A glutamine on a helix of the target lies in the middle of the site, where the first and second heavy-chain loops of the starting antibody both hydrogen-bond to it. The target is an LXG domain-containing protein from Paenibacillus, possibly just one domain of it, and the binder is an antibody Fv. All structures and outcomes described here come from computation, and none has been measured.

Target sequence: MFGLSRANNDVKSLEAAQELLSALETLKGRLNTAFKDRVIDTGYYQSVRADTHSIEQTLRTFALHHERSYNRSVGFVERMQQQQPKGMLSK

Starting Fv: VH: EVQLQQSGAELARPGASVKLSCKASGYTFMLYPMQWVKQRPGQGLEWIGAINPVKDKTRYIQNFKGKATLTADKSSSTAYMQLSSLASEDSAVYYCARSLFPNHDSALEYWGQGTSVTVSS VL: DIVMTQSPASLSMAIGEKVTIRCITSTDVNDNLNWYQQKPGEPPKLLISEAYARGPGVPSRFSSSGYGTDFVFTIENMLSEDVADYYCLQVYSKSLTFGGGTKLEIK

Structure prediction before any mutation:
Amino acid sequence: MFGLSRANNDVKSLEAAQELLSALETLKGRLNTAFKDRVIDTGYYQSVRADTHSIEQTLRTFALHHERSYNRSVGFVERMQQQQPKGMLSK
Amino acid sequence: EVQLQQSGAELARPGASVKLSCKASGYTFMLYPMQWVKQRPGQGLEWIGAINPVKDKTRYIQNFKGKATLTADKSSSTAYMQLSSLASEDSAVYYCARSLFPNHDSALEYWGQGTSVTVSS
Amino acid sequence: DIVMTQSPASLSMAIGEKVTIRCITSTDVNDNLNWYQQKPGEPPKLLISEAYARGPGVPSRFSSSGYGTDFVFTIENMLSEDVADYYCLQVYSKSLTFGGGTKLEIK
Repeated sequence: MFGLSRANNDVKSLEAAQELLSALETLKGRLNTAFKDRVIDTGYYQSVRADTHSIEQTLRTFALHHERSYNRSVGFVERMQQQQPKGMLSK
Repeated sequence: EVQLQQSGAELARPGASVKLSCKASGYTFMLYPMQWVKQRPGQGLEWIGAINPVKDKTRYIQNFKGKATLTADKSSSTAYMQLSSLASEDSAVYYCARSLFPNHDSALEYWGQGTSVTVSS
Repeated sequence: DIVMTQSPASLSMAIGEKVTIRCITSTDVNDNLNWYQQKPGEPPKLLISEAYARGPGVPSRFSSSGYGTDFVFTIENMLSEDVADYYCLQVYSKSLTFGGGTKLEIK
């Protein structure tokens, strides 16, 4: 049961990372439009794009960590199922 | 590097089912939806649908509802498409593809090599 | 579903000539239109995303323009390696749709 609880938390973390990375792409698109329309200058545009790239890298590292954690948790549950009579672990 | 490795060619009889696989590597599998595309011999590209593996959500174009079933195995980083009630018009090459970013409005940049399905009477 | 009208269906061009392919969408897709090249026996290759951005390693002779419903793809100075099928793809809606394709051949 402990491994399934951790796996569920990893899924929630991955969902959050996916949503945040999608929001960053939306932000980049709005920045590109603002730059093309000359609402913001080159210096401001480049600075914000660098910040979004840094956040993106952090979110990708966060997601990879949770995918690895998920796979470890599922492997633990599979090993417990092999050591116990079938039907003792609920799914 | 991002790679999508698809399963081998399938030969099936009318009315049968086949299950195609697409194994992903080089990226965080659960972060990106996987998309599927059909191409009949000498014809154009046709989008089938997509699966979001972290949300277990699928979308299909109307023509493939009931024909295609998309699933994913998160622990093996593998997406699947099952085609049911095969007919001659299902003979095609099927591709899996992943978008550049984890949203639906970005380009399909990464493609599998394709799996040929032949339905013979 | 968004209907994609791609023209022409086939095109024969001489080396060095300018190739023009059009894609018209049934509804406004903003700049969410991509262009693909496909050679026989290969999967499609992304050339241009978001109506104008070239993919990695894509030569500058490939370009595109447009916004909304009317898009144009251009090859300046056609080369023999440009012989392929070309497709537009809209990614604005949740149901992606391809154009019907354009077969490009050497005259």

The prefixes H: and L: mark the binder's heavy and light chains, each numbered sequentially, and unprefixed residues belong to the target. The central glutamine is Gln18, flanked by the nonpolar Leu14, Ala17 and Leu21 and the acidic Glu15, Glu19 and Glu25. A second helical stretch contributes Arg60, Ala63, Leu64, Glu67 and Tyr70. Each variant is built on and compared with the reference, the best design up to that point.

Swapping H:threonine 28 to valine, in CDR-H1, is predicted to be helpful. The threonine rests against Ala63 and Glu67, and valine keeps these contacts while also reaching Leu64, although the backbone of H:Met30 loses its hydrogen bond to Glu67. Valine has the same branched shape with a methyl in place of the hydroxyl, which probably suits the nonpolar alanine and leucine. This variant becomes the reference.

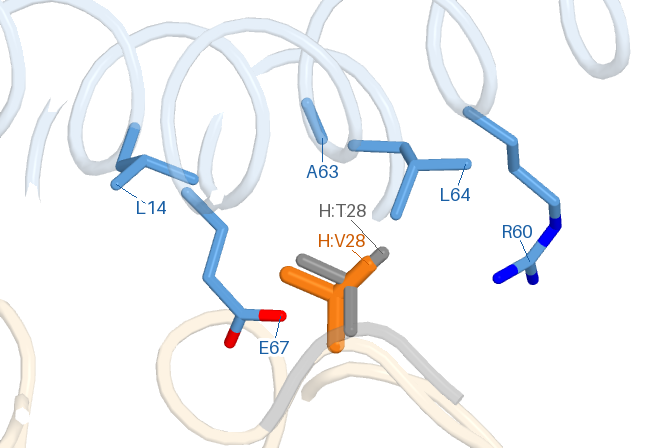
H:threonine 28 to valine beside Ala63, Leu64 and Glu67, with the old side chain gray, the new one orange and target residues blue. Dashes in these pictures mark polar contacts in a single prediction; a bond that most other predictions lack is treated as absent in the text.

The swap of L:alanine 53 to methionine is predicted to be harmless, with no clear gain. Neither side chain at this CDR-L2 position makes lasting contact with the target, so the extra nonpolar surface apparently has nothing to cover. The reference keeps alanine.

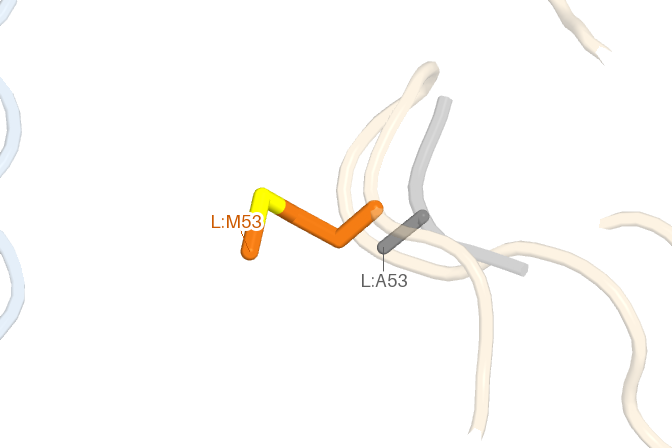
L:alanine 53 to methionine, with no target residue near enough to draw.

Changing H:valine 28 to glutamine together with H:lysine 55 to arginine is predicted to be very harmful. In the reference, the valine sits against Ala63, Leu64 and Glu67, while the lysine, in CDR-H2, lies along Glu15 and Glu19 and forms a salt bridge with the latter. The variant has no reliable placement on the target, so its contacts cannot be read, and neither swap can be singled out.

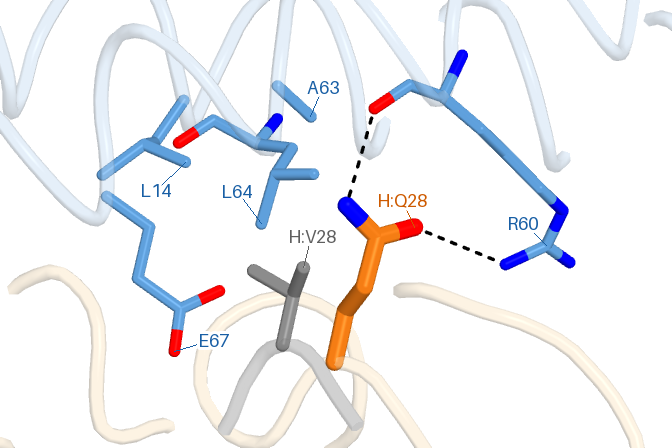
H:valine 28 to glutamine near Ala63, Leu64 and Glu67.

For H:asparagine 52 to threonine, the predicted effect is harmful. The asparagine hydrogen-bonds to Gln18 from CDR-H2, and without it the modelled complex becomes uncertain. Threonine is also polar, but its hydroxyl may be too close to the backbone to stand in for the amide.

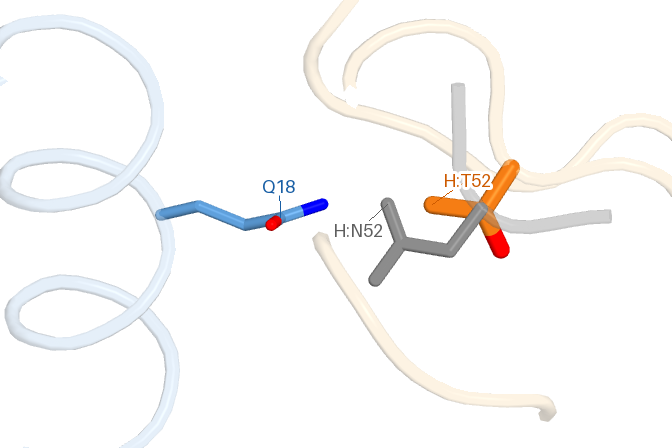
H:asparagine 52 to threonine next to Gln18.

A variant carrying H:valine 54 to aspartate is predicted to be strongly harmful. This CDR-H2 valine leans on Leu14 and Glu15, and the model finds no convincing arrangement once it is replaced. A carboxylate would plausibly be costly to bury against the leucine and be repelled by the glutamate.

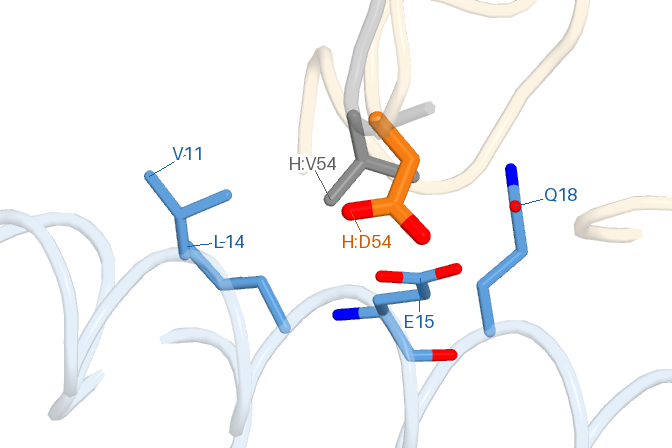
H:valine 54 to aspartate near Val11, Leu14, Glu15 and Gln18, with the variant overlaid on the earlier pose.

Replacing H:leucine 31 with serine is predicted to do severe harm. The leucine nestles among Ala17, Gln18, Leu21 and Ala63, spanning both helical stretches, and its backbone hydrogen-bonds to Gln18. The serine variant has no dependable binding mode, probably because a small polar side chain leaves this largely nonpolar space empty.

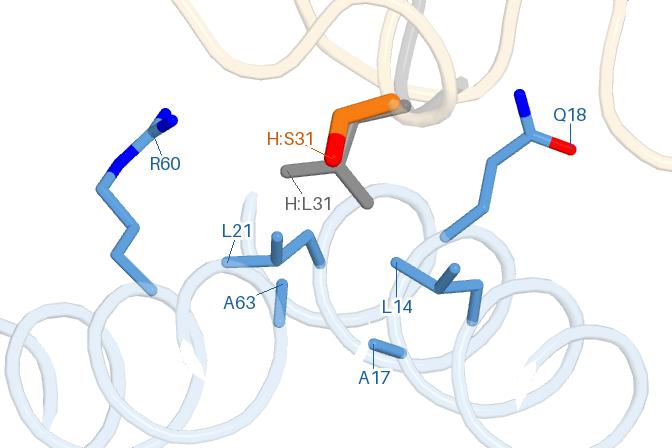
H:leucine 31 to serine among Ala17, Gln18, Leu21 and Ala63, with the variant overlaid on the earlier pose.

With H:valine 28 to histidine, the prediction is of substantial harm. The valine's fit against Ala63, Leu64 and Glu67 gives way to an unsettled complex. The imidazole ring is both larger and more polar, and either property could be responsible.

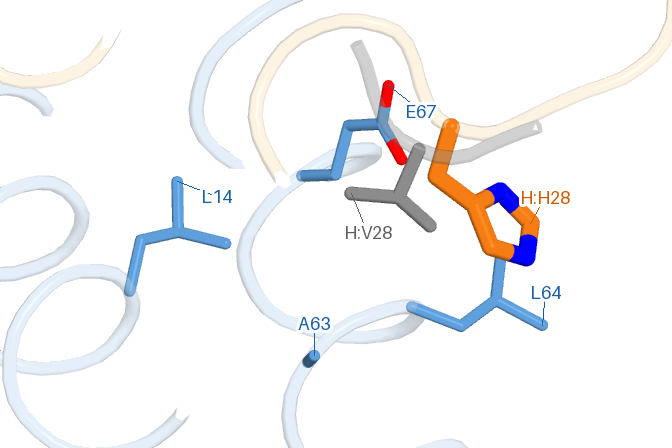
H:valine 28 to histidine near Ala63, Leu64 and Glu67.

The swap of H:valine 28 to phenylalanine is predicted to be very harmful, and again no trustworthy placement emerges. Phenylalanine is nonpolar, so hydrophobicity alone does not seem enough beside Ala63 and Leu64. Only threonine and valine give a well-defined complex, which suggests room for a compact, branched side chain and little more.

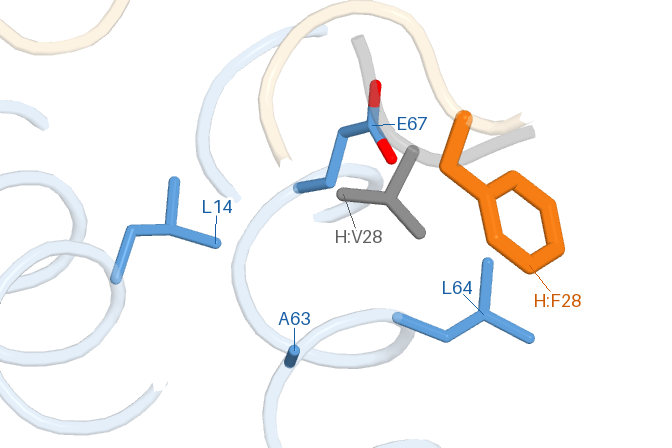
H:valine 28 to phenylalanine near Ala63, Leu64 and Glu67.

Combining H:methionine 30 to tyrosine with H:leucine 31 to valine is predicted to be highly harmful. In the reference, the methionine touches Leu14 and Tyr70 and the leucine fills the space by Ala17, Leu21 and Ala63, whereas the variant's position on the target is unresolved. A rigid ring may not fit where the flexible methionine does, or valine may be too short, but the paired change cannot distinguish these causes.

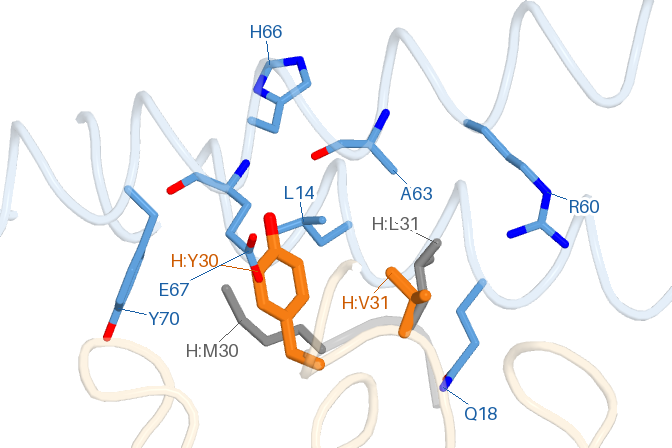
H:methionine 30 to tyrosine and H:leucine 31 to valine near Leu14, Gln18, Ala63 and Tyr70, overlaid on the earlier pose.

Together, H:phenylalanine 101 to glycine and L:tyrosine 52 to glutamate are predicted to be very helpful. In CDR-H3, the phenylalanine lies against Glu25, which glycine only grazes. Its neighbors engage more closely, with H:Pro102 now resting on Ser22 and H:Asn103 touching Glu25 and hydrogen-bonding to the Ser22 backbone. In CDR-L2, the glutamate forms a salt bridge with Lys36, where the tyrosine makes no regular contact. A better-seated loop and the new charge pair may both contribute, and both swaps enter the reference.

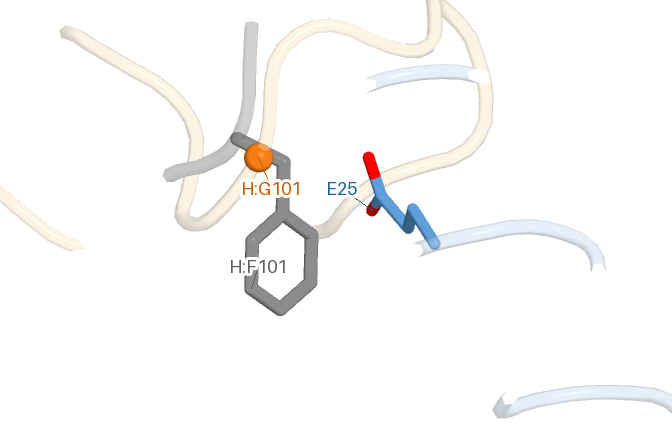
H:phenylalanine 101 to glycine beside Glu25.

Exchanging H:tyrosine 32 for tryptophan is predicted to be markedly harmful. This CDR-H1 tyrosine hydrogen-bonds to Arg60, whereas tryptophan only leans on it. H:Leu31 also trades its contact with Leu21 for one with Leu14, and H:Asn103 loses a hydrogen bond to Thr26, suggesting that the larger ring displaces nearby residues.

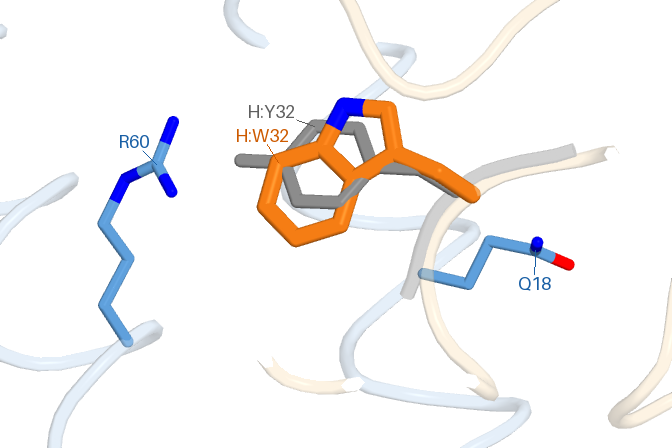
H:tyrosine 32 to tryptophan near Gln18 and Arg60.

The swap of H:tyrosine 32 to glutamate is predicted to cause serious harm. The hydrogen bond to Arg60 becomes a salt bridge, and H:Met30 and H:Val54 gain contacts with Glu67 and Val11, respectively. However, H:Pro102 leaves Leu21 and Ser22, and H:Asn103 releases the Ser22 backbone. The charge pair apparently cannot make up for a loosened CDR-H3. With the tryptophan result, this suggests that tyrosine supplies both the right ring size and a well-placed hydroxyl.

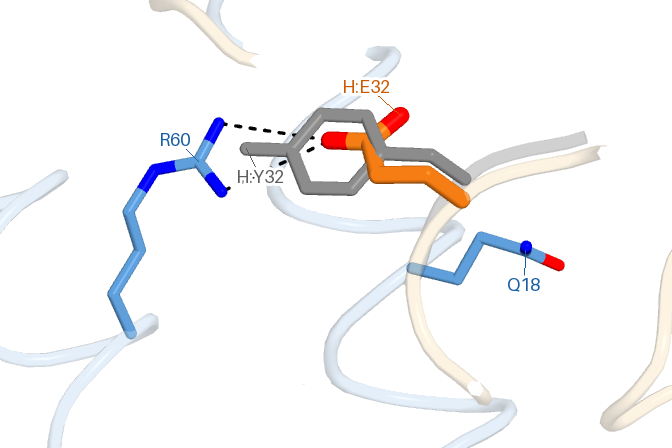
H:tyrosine 32 to glutamate near Gln18 and Arg60.

Changing H:alanine 107 to proline is predicted to be helpful. Neither residue has a persistent contact with the target, so the benefit is presumably indirect, perhaps from proline restraining CDR-H3 in a useful shape. H:Asn103 gains a hydrogen bond to Glu25, and H:Tyr32 takes over the Leu21 contact from H:Leu31. The proline is carried forward into the reference.

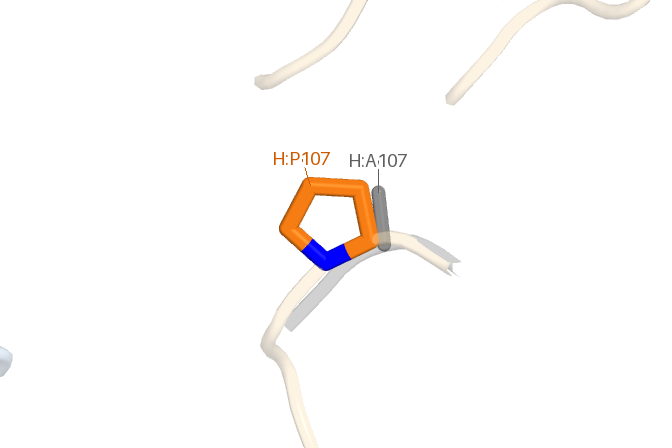
H:alanine 107 to proline, with no target residue near enough to draw.

For H:serine 106 to glycine, the model predicts a harmful effect. The serine hydrogen-bonds to Glu25 from CDR-H3, and glycine loses touch with the target. H:Asn103 also lets go of the Ser22 backbone and H:Met30 of Gln18, while H:Leu31, H:Val54 and H:Lys55 gain some packing. The missing hydroxyl and a more flexible loop are both plausible causes.

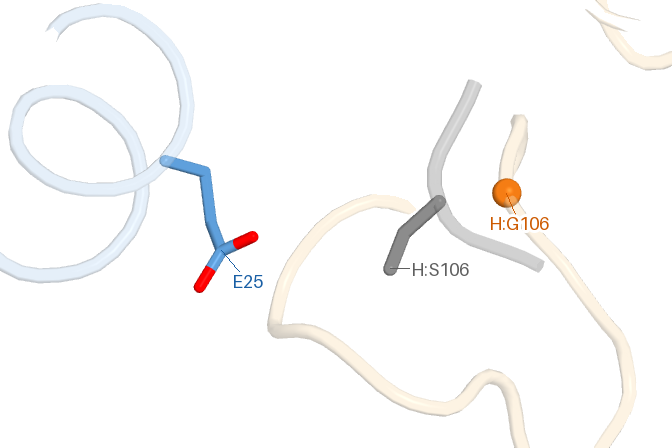
H:serine 106 to glycine beside Glu25.

Pairing H:tyrosine 32 to tryptophan with H:lysine 55 to leucine is predicted to be severely harmful. Tryptophan rests on Arg60 but lacks the tyrosine's hydrogen bond and its contact with Leu21. Leucine gives up the lysine's Glu15 contact and Glu19 salt bridge, and merely brushes Gln18. Because tryptophan is damaging by itself in an earlier variant, the cost of losing the lysine remains uncertain.

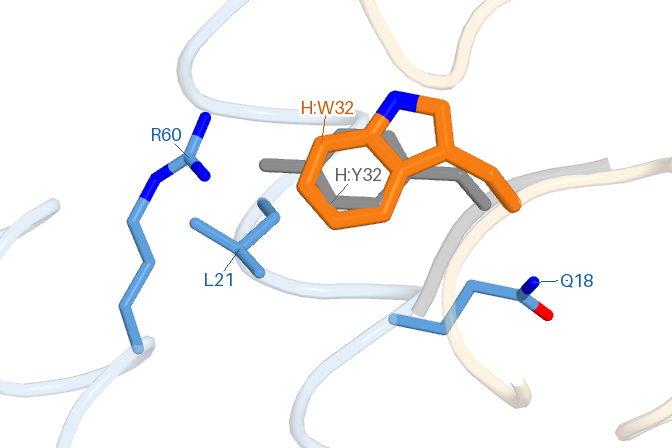
H:tyrosine 32 to tryptophan near Gln18, Leu21 and Arg60.

A variant with H:glycine 101 to phenylalanine and L:tyrosine 92 to asparagine is predicted to be very harmful. The restored ring lies against Glu25 again, while H:Pro102 and H:Asn103 lose the Ser22 contacts that appeared along with the glycine. This is consistent with bulk holding the loop away from the helix. Neither residue at L:92, in CDR-L3, steadily touches the target, but an indirect effect there cannot be excluded.

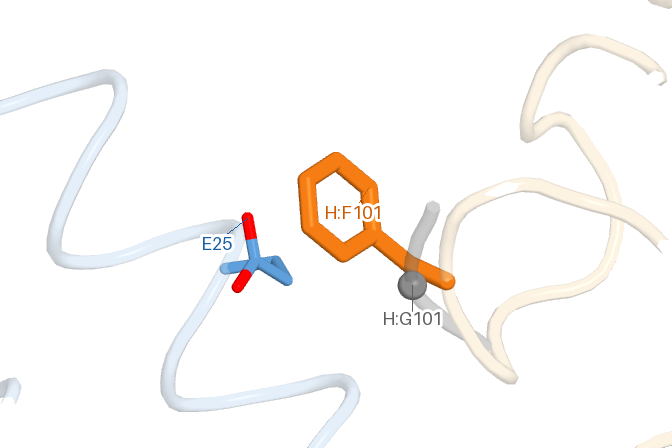
H:glycine 101 to phenylalanine beside Glu25.

Swapping H:proline 102 to aspartate is predicted to do considerable harm. Aspartate keeps the proline's contacts with Leu21 and Ser22, and adds hydrogen bonds to the Ser22 backbone and, through its own backbone, to Glu25. It also places a negative charge close to Glu25, while H:Tyr32 slips off Leu21 and H:Lys55 off Glu15. Repulsion and the loss of proline's rigidity probably outweigh the added bonds.

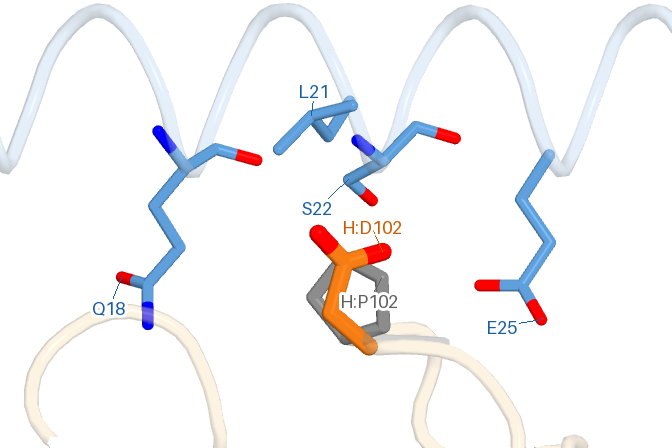
H:proline 102 to aspartate near Gln18, Leu21, Ser22 and Glu25.

The swap of H:glycine 101 to serine is predicted to be harmful. Serine makes fuller contact with Glu25 than glycine does, but H:Pro102 shifts from Ser22 toward Gln18, and the H:Asn103 backbone loses its hydrogen bond to Glu25. This single swap supports a role for glycine itself, suggesting that even a small side chain disturbs how the loop sits.

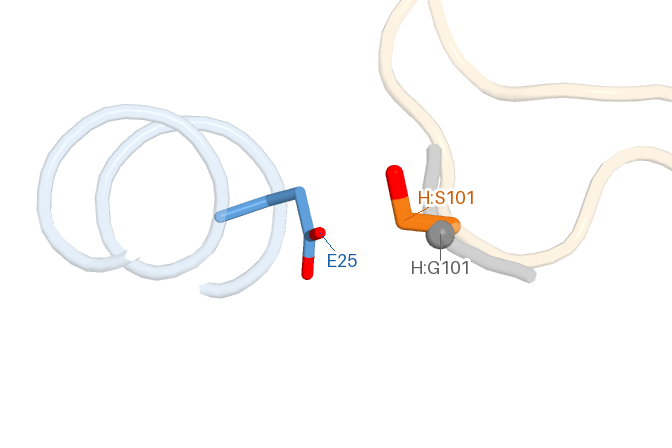
H:glycine 101 to serine beside Glu25.

The best design overall carries H:threonine 28 to valine, H:phenylalanine 101 to glycine, H:alanine 107 to proline and L:tyrosine 52 to glutamate. It is predicted to be much better than the starting Fv, with a well-defined modelled interface.

Final Fv: VH: EVQLQQSGAELARPGASVKLSCKASGYVFMLYPMQWVKQRPGQGLEWIGAINPVKDKTRYIQNFKGKATLTADKSSSTAYMQLSSLASEDSAVYYCARSLGPNHDSPLEYWGQGTSVTVSS VL: DIVMTQSPASLSMAIGEKVTIRCITSTDVNDNLNWYQQKPGEPPKLLISEAEARGPGVPSRFSSSGYGTDFVFTIENMLSEDVADYYCLQVYSKSLTFGGGTKLEIK

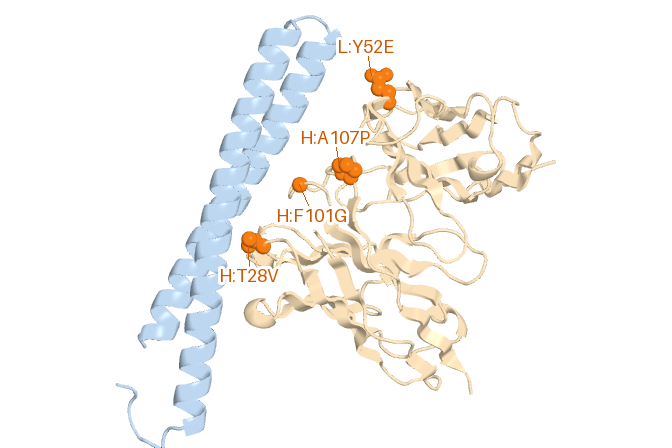
The final complex, with the target pale blue, the binder pale orange and side chains that differ from the start as orange spheres.

Against this target, the predictions favor closely fitted nonpolar side chains on the patch shared by the two helical stretches: a compact valine at H:28 by Ala63 and Leu64, leucine at H:31 by Ala17 and Ala63, and valine at H:54 by Leu14. Among the polar contacts, they favor H:Asn52 for Gln18, H:Tyr32 for Arg60 and H:Ser106 for Glu25. CDR-H3 fares best with glycine at H:101 and prolines at H:102 and H:107, which seem to let H:Asn103 bond with Ser22, Glu25 and Thr26. H:Met30 on Leu14 and Tyr70, and the salt bridges from H:Lys55 to Glu19 and L:Glu52 to Lys36, suit their surroundings, although none is tested alone.

The predictions disfavor rings at H:28, a small polar residue at H:31, tryptophan or glutamate at H:32, side chains at H:101, and acidic residues facing Glu15 or Glu25. An added salt bridge or hydrogen bond is not expected to pay off if it disturbs the fit of the neighboring loops.